Designing a minibinder against a Porphyromonas macacae Zn-ribbon protein

The target is the Zn-ribbon-containing, possibly RNA-binding protein (and truncated derivatives) of Porphyromonas macacae.

Target sequence, which may be a single domain: MRRAEPQRLGDVLDEWLTNEPELHERLMEAKLLQILPTALGPFEKFIAKKYVRDGILYLRMHSAAARQQLMTIREELRQKLNEQVGVELLRDIDIR

Starting minibinder: HEEEEESEESSSSARVALREKMRNFLRILREFFGGGGGEDDEEEIEELADLFVRTARRRFRKKMSPAEIEELLIEFKREVRRR

All structures and binding changes described here are computational predictions, not experimental observations.

Round 1 makes two edits to the binder, K21Y and R58I. K21, in helix 1, forms a salt bridge with target D14 and lies against target W16, while R58, in helix 2, pairs with target E20. Predicted binding is weaker than for the starting design, and the variant has no reliable placement on the target. Removing two positive charges that face acidic residues is a plausible cause, though neither edit can be blamed alone.

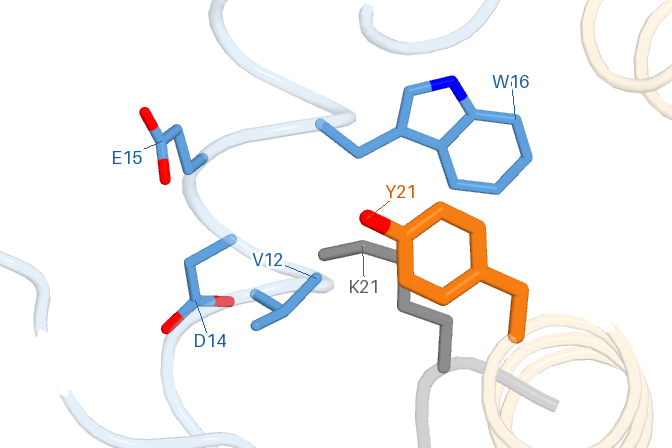
K21Y near target V12, D14, E15 and W16, with the old side chain in gray, the new one in orange and target residues in blue. In every panel, a dashed line is a polar contact in that particular model; only those that persist from model to model count as bonds in the text.

Round 2 combines F32L and R59P. Binder F32, in helix 1, touches target L9, A30, K31 and Q34; R59, in helix 2, bridges to target E15 and E20 and rests on W16. Predicted binding is essentially unchanged, and the starting design stays. L32 retains only target K31, and P59 grazes target E20. Binder F25 and I28 pick up target W16 as T55 loses it, and R58 loses its salt bridge, so gains and losses may cancel.

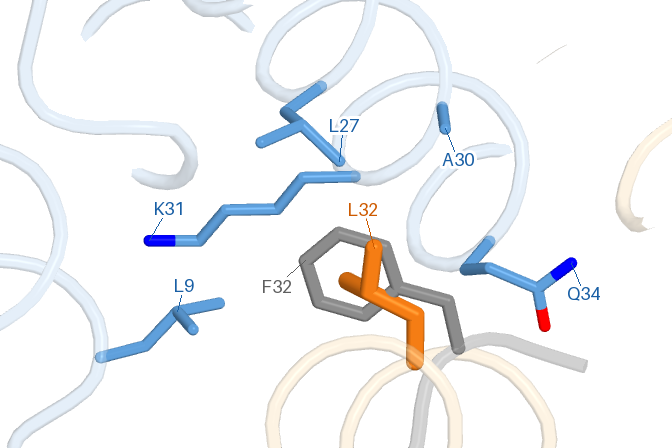
F32L beside target L9, L27, A30, K31 and Q34.

Round 3 tries F33N, at a helix 1 position whose ring covers target A30. The predicted effect is negative. No dependable pose emerges, but a small polar amide is probably a poor substitute for a ring over the nonpolar alanine.

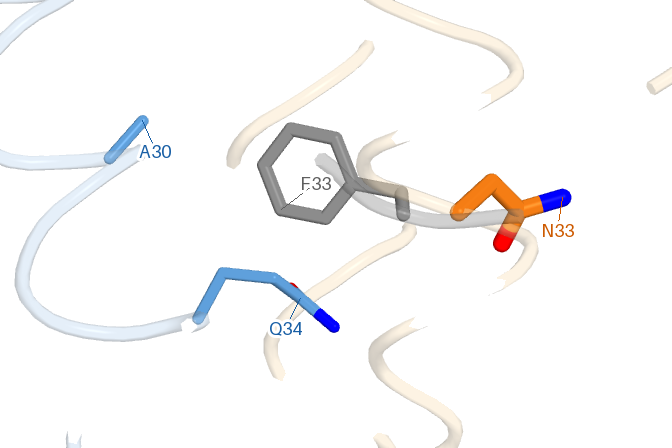
F33N laid onto the earlier design's pose, with target A30 and Q34.

Round 4 introduces I28Q in helix 1, where the isoleucine meets target L13. Predicted binding is reduced, and the binder's position becomes uncertain. Glutamine likely brings a polar group to a spot where a leucine neighbor offers it no hydrogen bond.

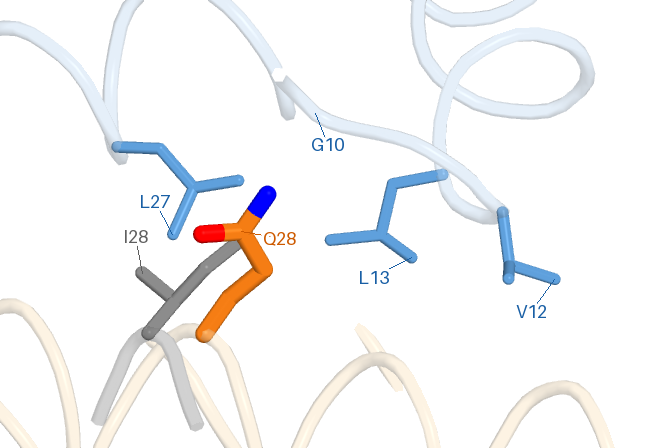
I28Q among target G10, V12, L13 and L27.

Round 5 pairs L51Y with R59I in helix 2. L51 sits against target E22, L23 and R26, and R59 engages target E15, E20 and W16. Predicted binding is much weaker, with no trustworthy pose to inspect. Tyrosine may crowd the space that leucine fills while isoleucine gives up the salt bridges, but their shares cannot be separated.

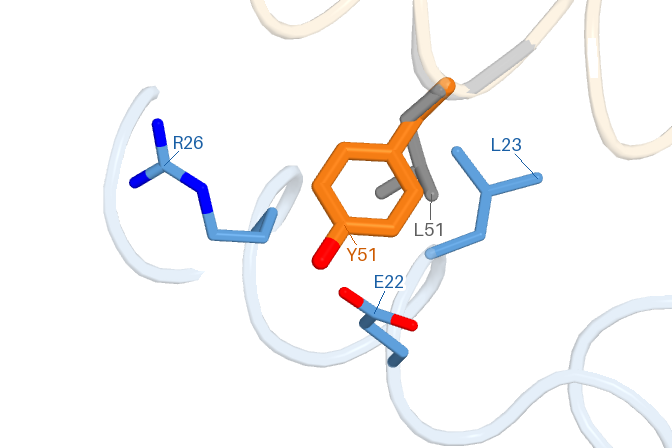
L51Y superimposed on the earlier design's pose, with target E22, L23 and R26.

Round 6 tests R27Y, at a helix 1 residue that only brushes target V12. Predicted binding is about the same, so the edit is not kept. Y27 does reach target L9, which suggests that an extra contact at this spot is worth little.

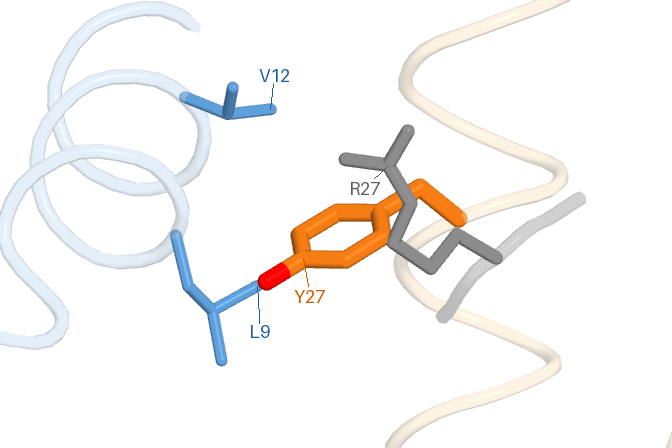
R27Y next to target L9 and V12.

Round 7 makes K21R and E44L. K21 contacts target D14 and W16, and E44, in helix 2, forms a salt bridge with target R26. Predicted binding is improved, and both edits enter the best design so far. R21 stays on target W16 without the bridge to D14, L44 settles against target A30, and binder R54 gains a salt bridge with target E22. Covering the alanine may be worth more than a charge pair with R26, which binder E47 also supplies, although either edit could be responsible.

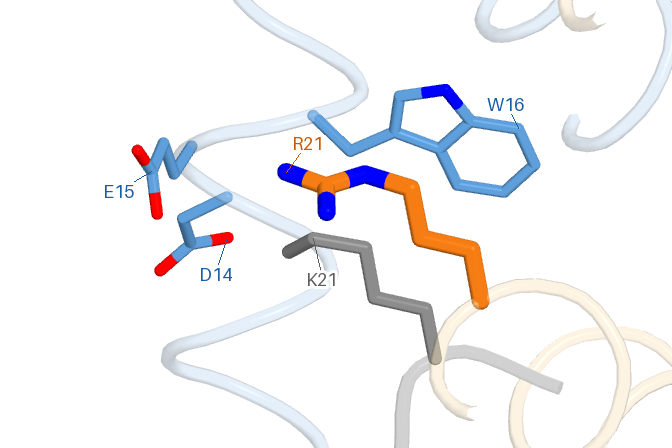
K21R alongside target D14, E15 and W16.

Round 8 applies S12A to a helix 1 serine with no lasting target contact. The predicted effect is neutral, and serine stays. Alanine makes no steady contact either, as expected of a position away from the interface.

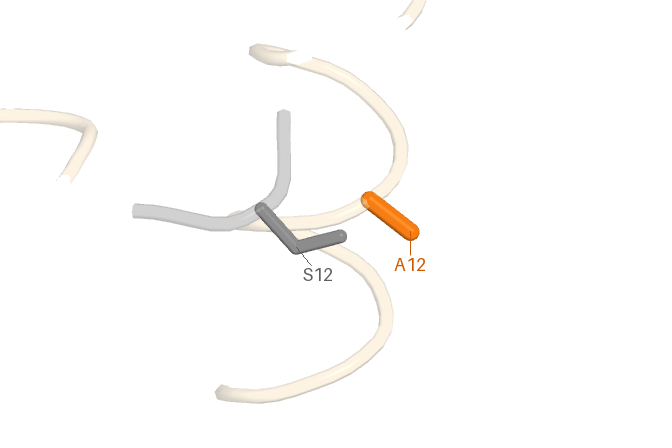
S12A, with no target residue near enough to be drawn.

Round 9 brings together F33W and L44F. In the best design so far, F33 touches target A30 and Q34, and L44 also touches A30. The predicted effect is strongly negative, and the binder can no longer be placed with confidence. Two enlarged side chains facing the same alanine may overfill the space between the helices.

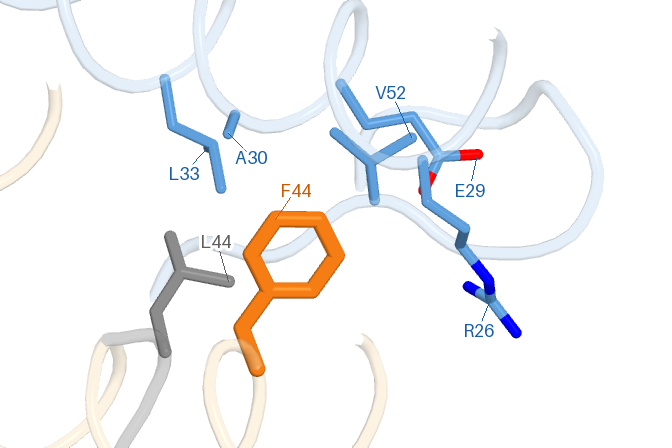
L44F with target R26, E29, A30, L33 and V52.

Round 10 makes F52N in helix 2, where the phenylalanine leans on target W16. Predicted binding is weaker. The pose shifts: N52 only skims target L23, binder T55 leaves target W16 and E20, and R54 loses its salt bridge. New contacts from binder R21 to target E20, N24 to target W16 and R59 to the backbone of target N19 apparently do not make up for the lost aromatic packing.

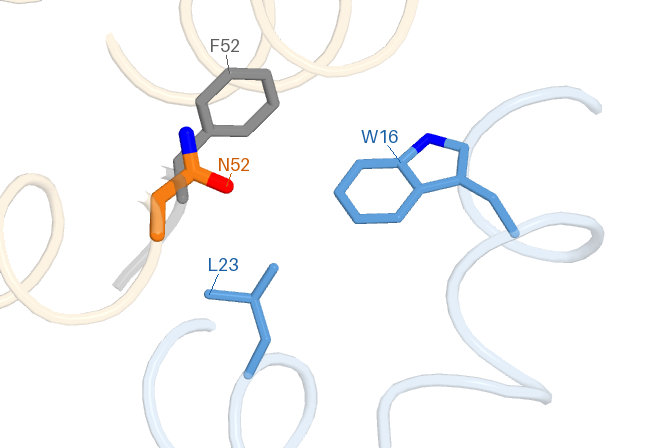
F52N near target W16 and L23.

Round 11 combines F25Y and I28Q in helix 1. F25 lies against target L23 and L27, and I28 against target L13. Predicted binding is greatly reduced, and no convincing pose is found. Both edits put polar groups among leucines, which is probably costly. I28Q is already unfavorable alone in round 4, so the part played by the tyrosine hydroxyl remains uncertain.

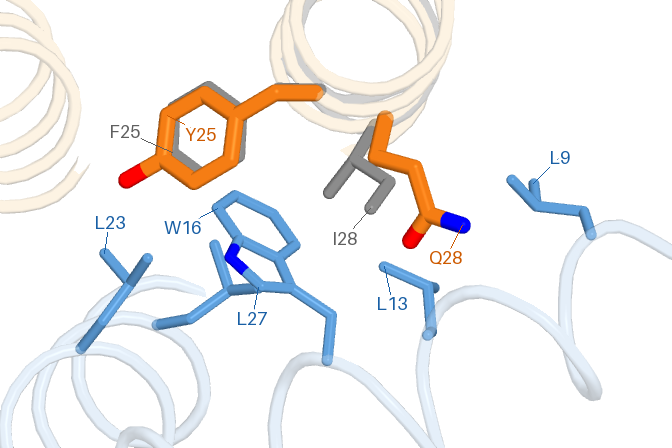
I28Q and F25Y laid onto the earlier design's pose, with target L9, L13, W16, L23 and L27.

Round 12 tries R21D, replacing the arginine that lies along target W16. Predicted binding is far weaker, and the arrangement of the complex is unresolved. Aspartate is likely too short to cover the tryptophan, and its charge may be repelled by nearby target D14 and E15.

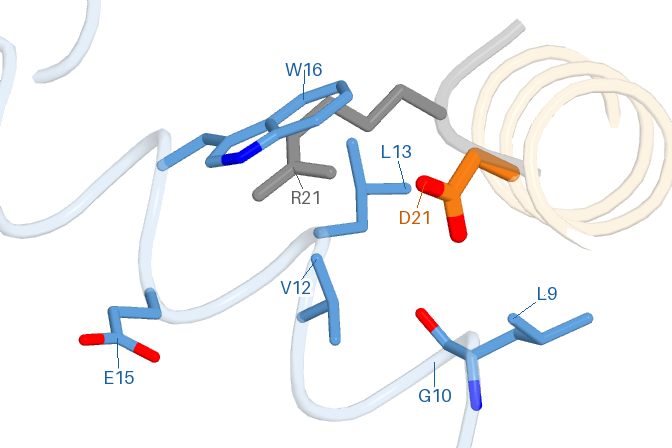
R21D among target L9, G10, V12, L13, E15 and W16.

Round 13 makes D41S and L44E in helix 2. D41 hydrogen bonds to target Q34, and L44 covers target A30. The predicted effect is negative. S41 scarcely reaches Q34, while E44 recovers its salt bridge with target R26. This agrees with round 7 in suggesting that leucine suits position 44 better, but the lost hydrogen bond could also explain the result.

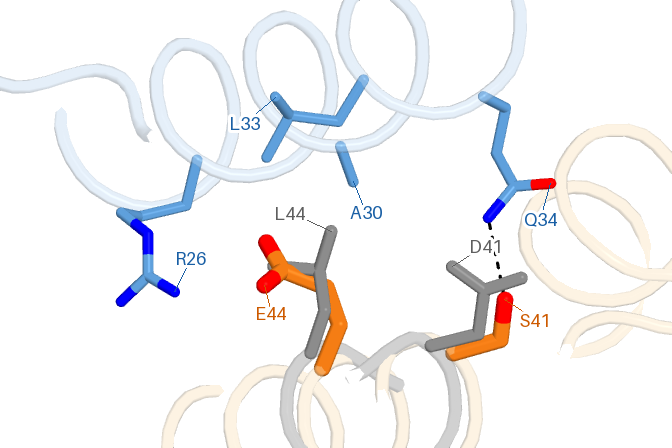
L44E and D41S beside target R26, A30, L33 and Q34.

Round 14 introduces E20Y and A56M. The binder's E20, in helix 1, makes only glancing contact with target V12, and A56, in helix 2, has no steady partner on the target. Predicted binding is much stronger, and both edits are carried forward. Y20 now packs against target V12 and M56 reaches target W16. Binder R21 gains a salt bridge with target E20, F32 gains target M28, and L48 gains target A30. Meanwhile binder T55 and R59 release W16, and R58 loses its bridge to target E20. Larger side chains seem to turn two underused positions into packing sites, though neither edit is tested alone.

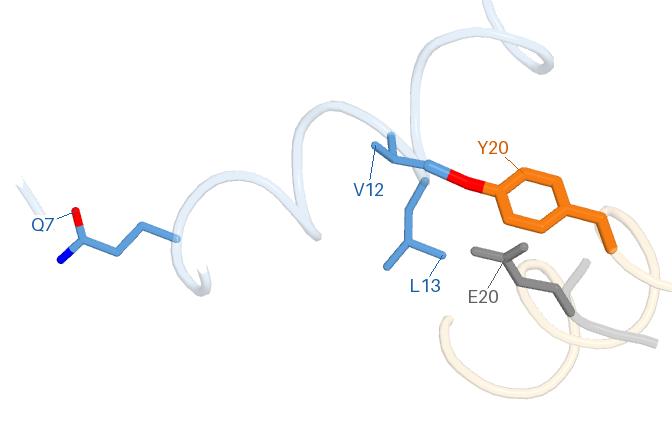
E20Y with target Q7, V12 and L13.

Round 15 tests I28F. In the best design so far, this isoleucine rests on target L27. The predicted effect is strongly negative, leaving no reliable pose. Since glutamine also fares poorly here, the position appears to need both nonpolar character and a compact shape.

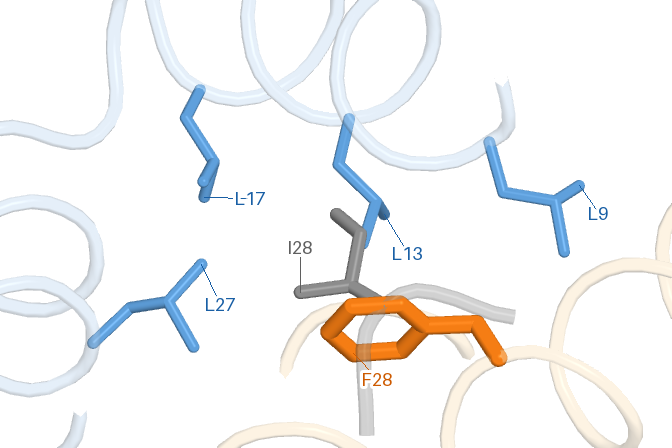
I28F near target L9, L13, L17 and L27.

Round 16 makes F32L on its own, with the phenylalanine now touching target L27, M28 and K31. Predicted binding is improved, and the edit joins the best design so far. L32 keeps only K31, while binder L48 loses target A30 and R58 loses a salt bridge with target E22, so the contacts do not explain the gain. In round 2, R59P may have masked a benefit, or the benefit may depend on the edits adopted since.

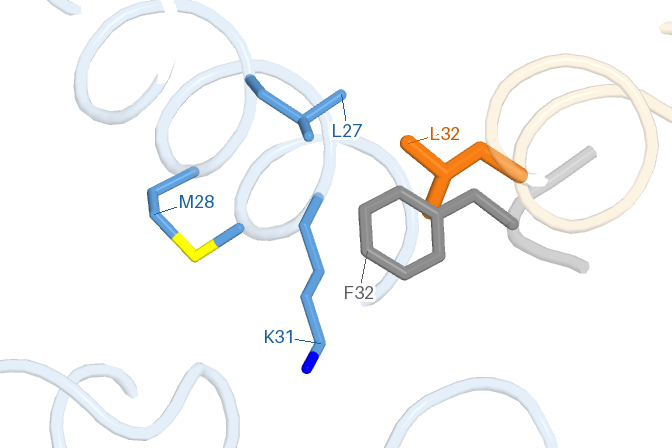
F32L alongside target L27, M28 and K31.

Round 17 tries F33D, where the ring lies against target Q34. Predicted binding is reduced. D33 hardly meets Q34, and binder D41 loses its hydrogen bond to that residue, although the backbone of binder L32 gains one. As with asparagine in round 3, a short polar side chain seems unable to replace the ring's packing.

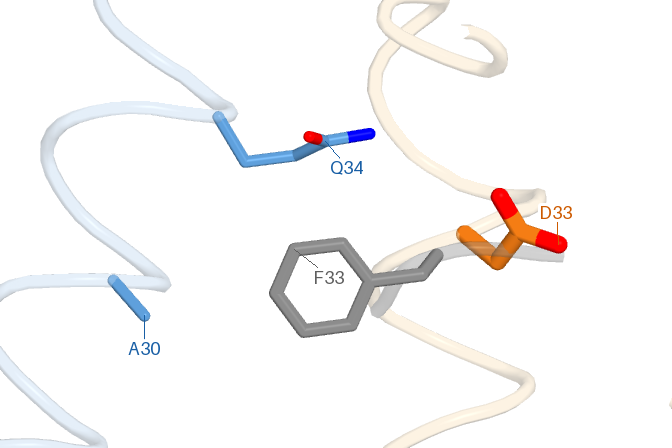
F33D next to target A30 and Q34.

Round 18 pairs F25Q with L51D. F25 contacts target W16, L23 and L27, and L51 contacts target E22, L23 and R26. Predicted binding is much weaker, and the variant finds no well-defined position. Together the edits probably strip the nonpolar cover from target L23, and the aspartate may also repel target E22.

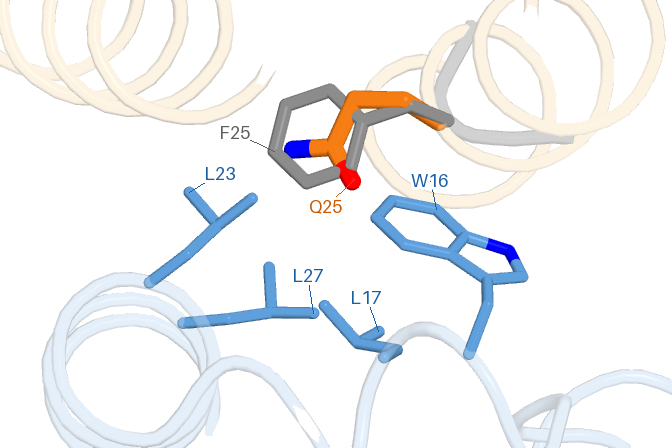
F25Q superimposed on the earlier design's pose, with target W16, L17, L23 and L27.

The best design overall is the one from round 16. It carries E20Y, K21R, F32L, E44L and A56M, its modelled interface is confident, and its predicted binding is much stronger than that of the starting design.

Final sequence: HEEEEESEESSSSARVALRYRMRNFLRILRELFGGGGGEDDEELIEELADLFVRTMRRRFRKKMSPAEIEELLIEFKREVRRR

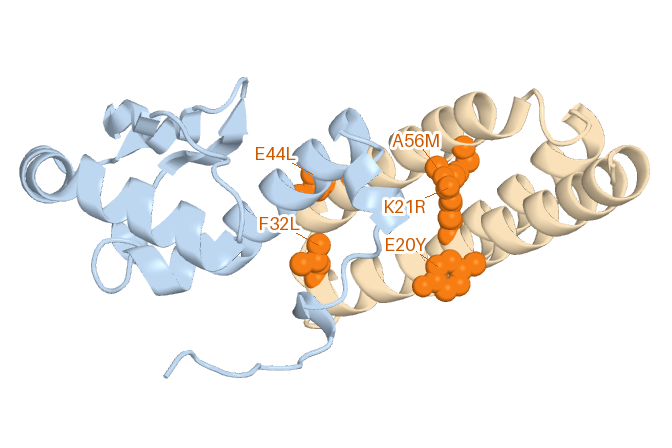
The whole final complex, with the target in pale blue, the binder in pale orange and the side chains that differ from the start as orange spheres.

The predictions favor a binder whose two helices present a nonpolar face to target W16, L23 and L27. Binder F25 touches all three, F52 and M56 help enclose the tryptophan, and I28, L48 and L51 cover the leucines. Further along the target helix, binder L44 meets A30, L32 meets K31 and F33 meets Q34. Single edits support isoleucine at 28, leucine at 32 and phenylalanine at 33 and 52. The case for Y20, L44 and M56, and for keeping F25 and L51, rests on paired edits.

Around this core, the predictions favor polar groups matched to their target partners. Position 21 suits a long, positive side chain that can lie on target W16, and in the final model both R21 and R59 pair with target E20. Binder E47 pairs with target R26, D41 hydrogen bonds to target Q34, and Y20 and N24 hydrogen bond to target D14. The predictions argue against polar replacements in the nonpolar face, aspartate at 21 and an aromatic ring at 28, and, with less certainty about the individual edits, against added bulk at 33, 44 and 51.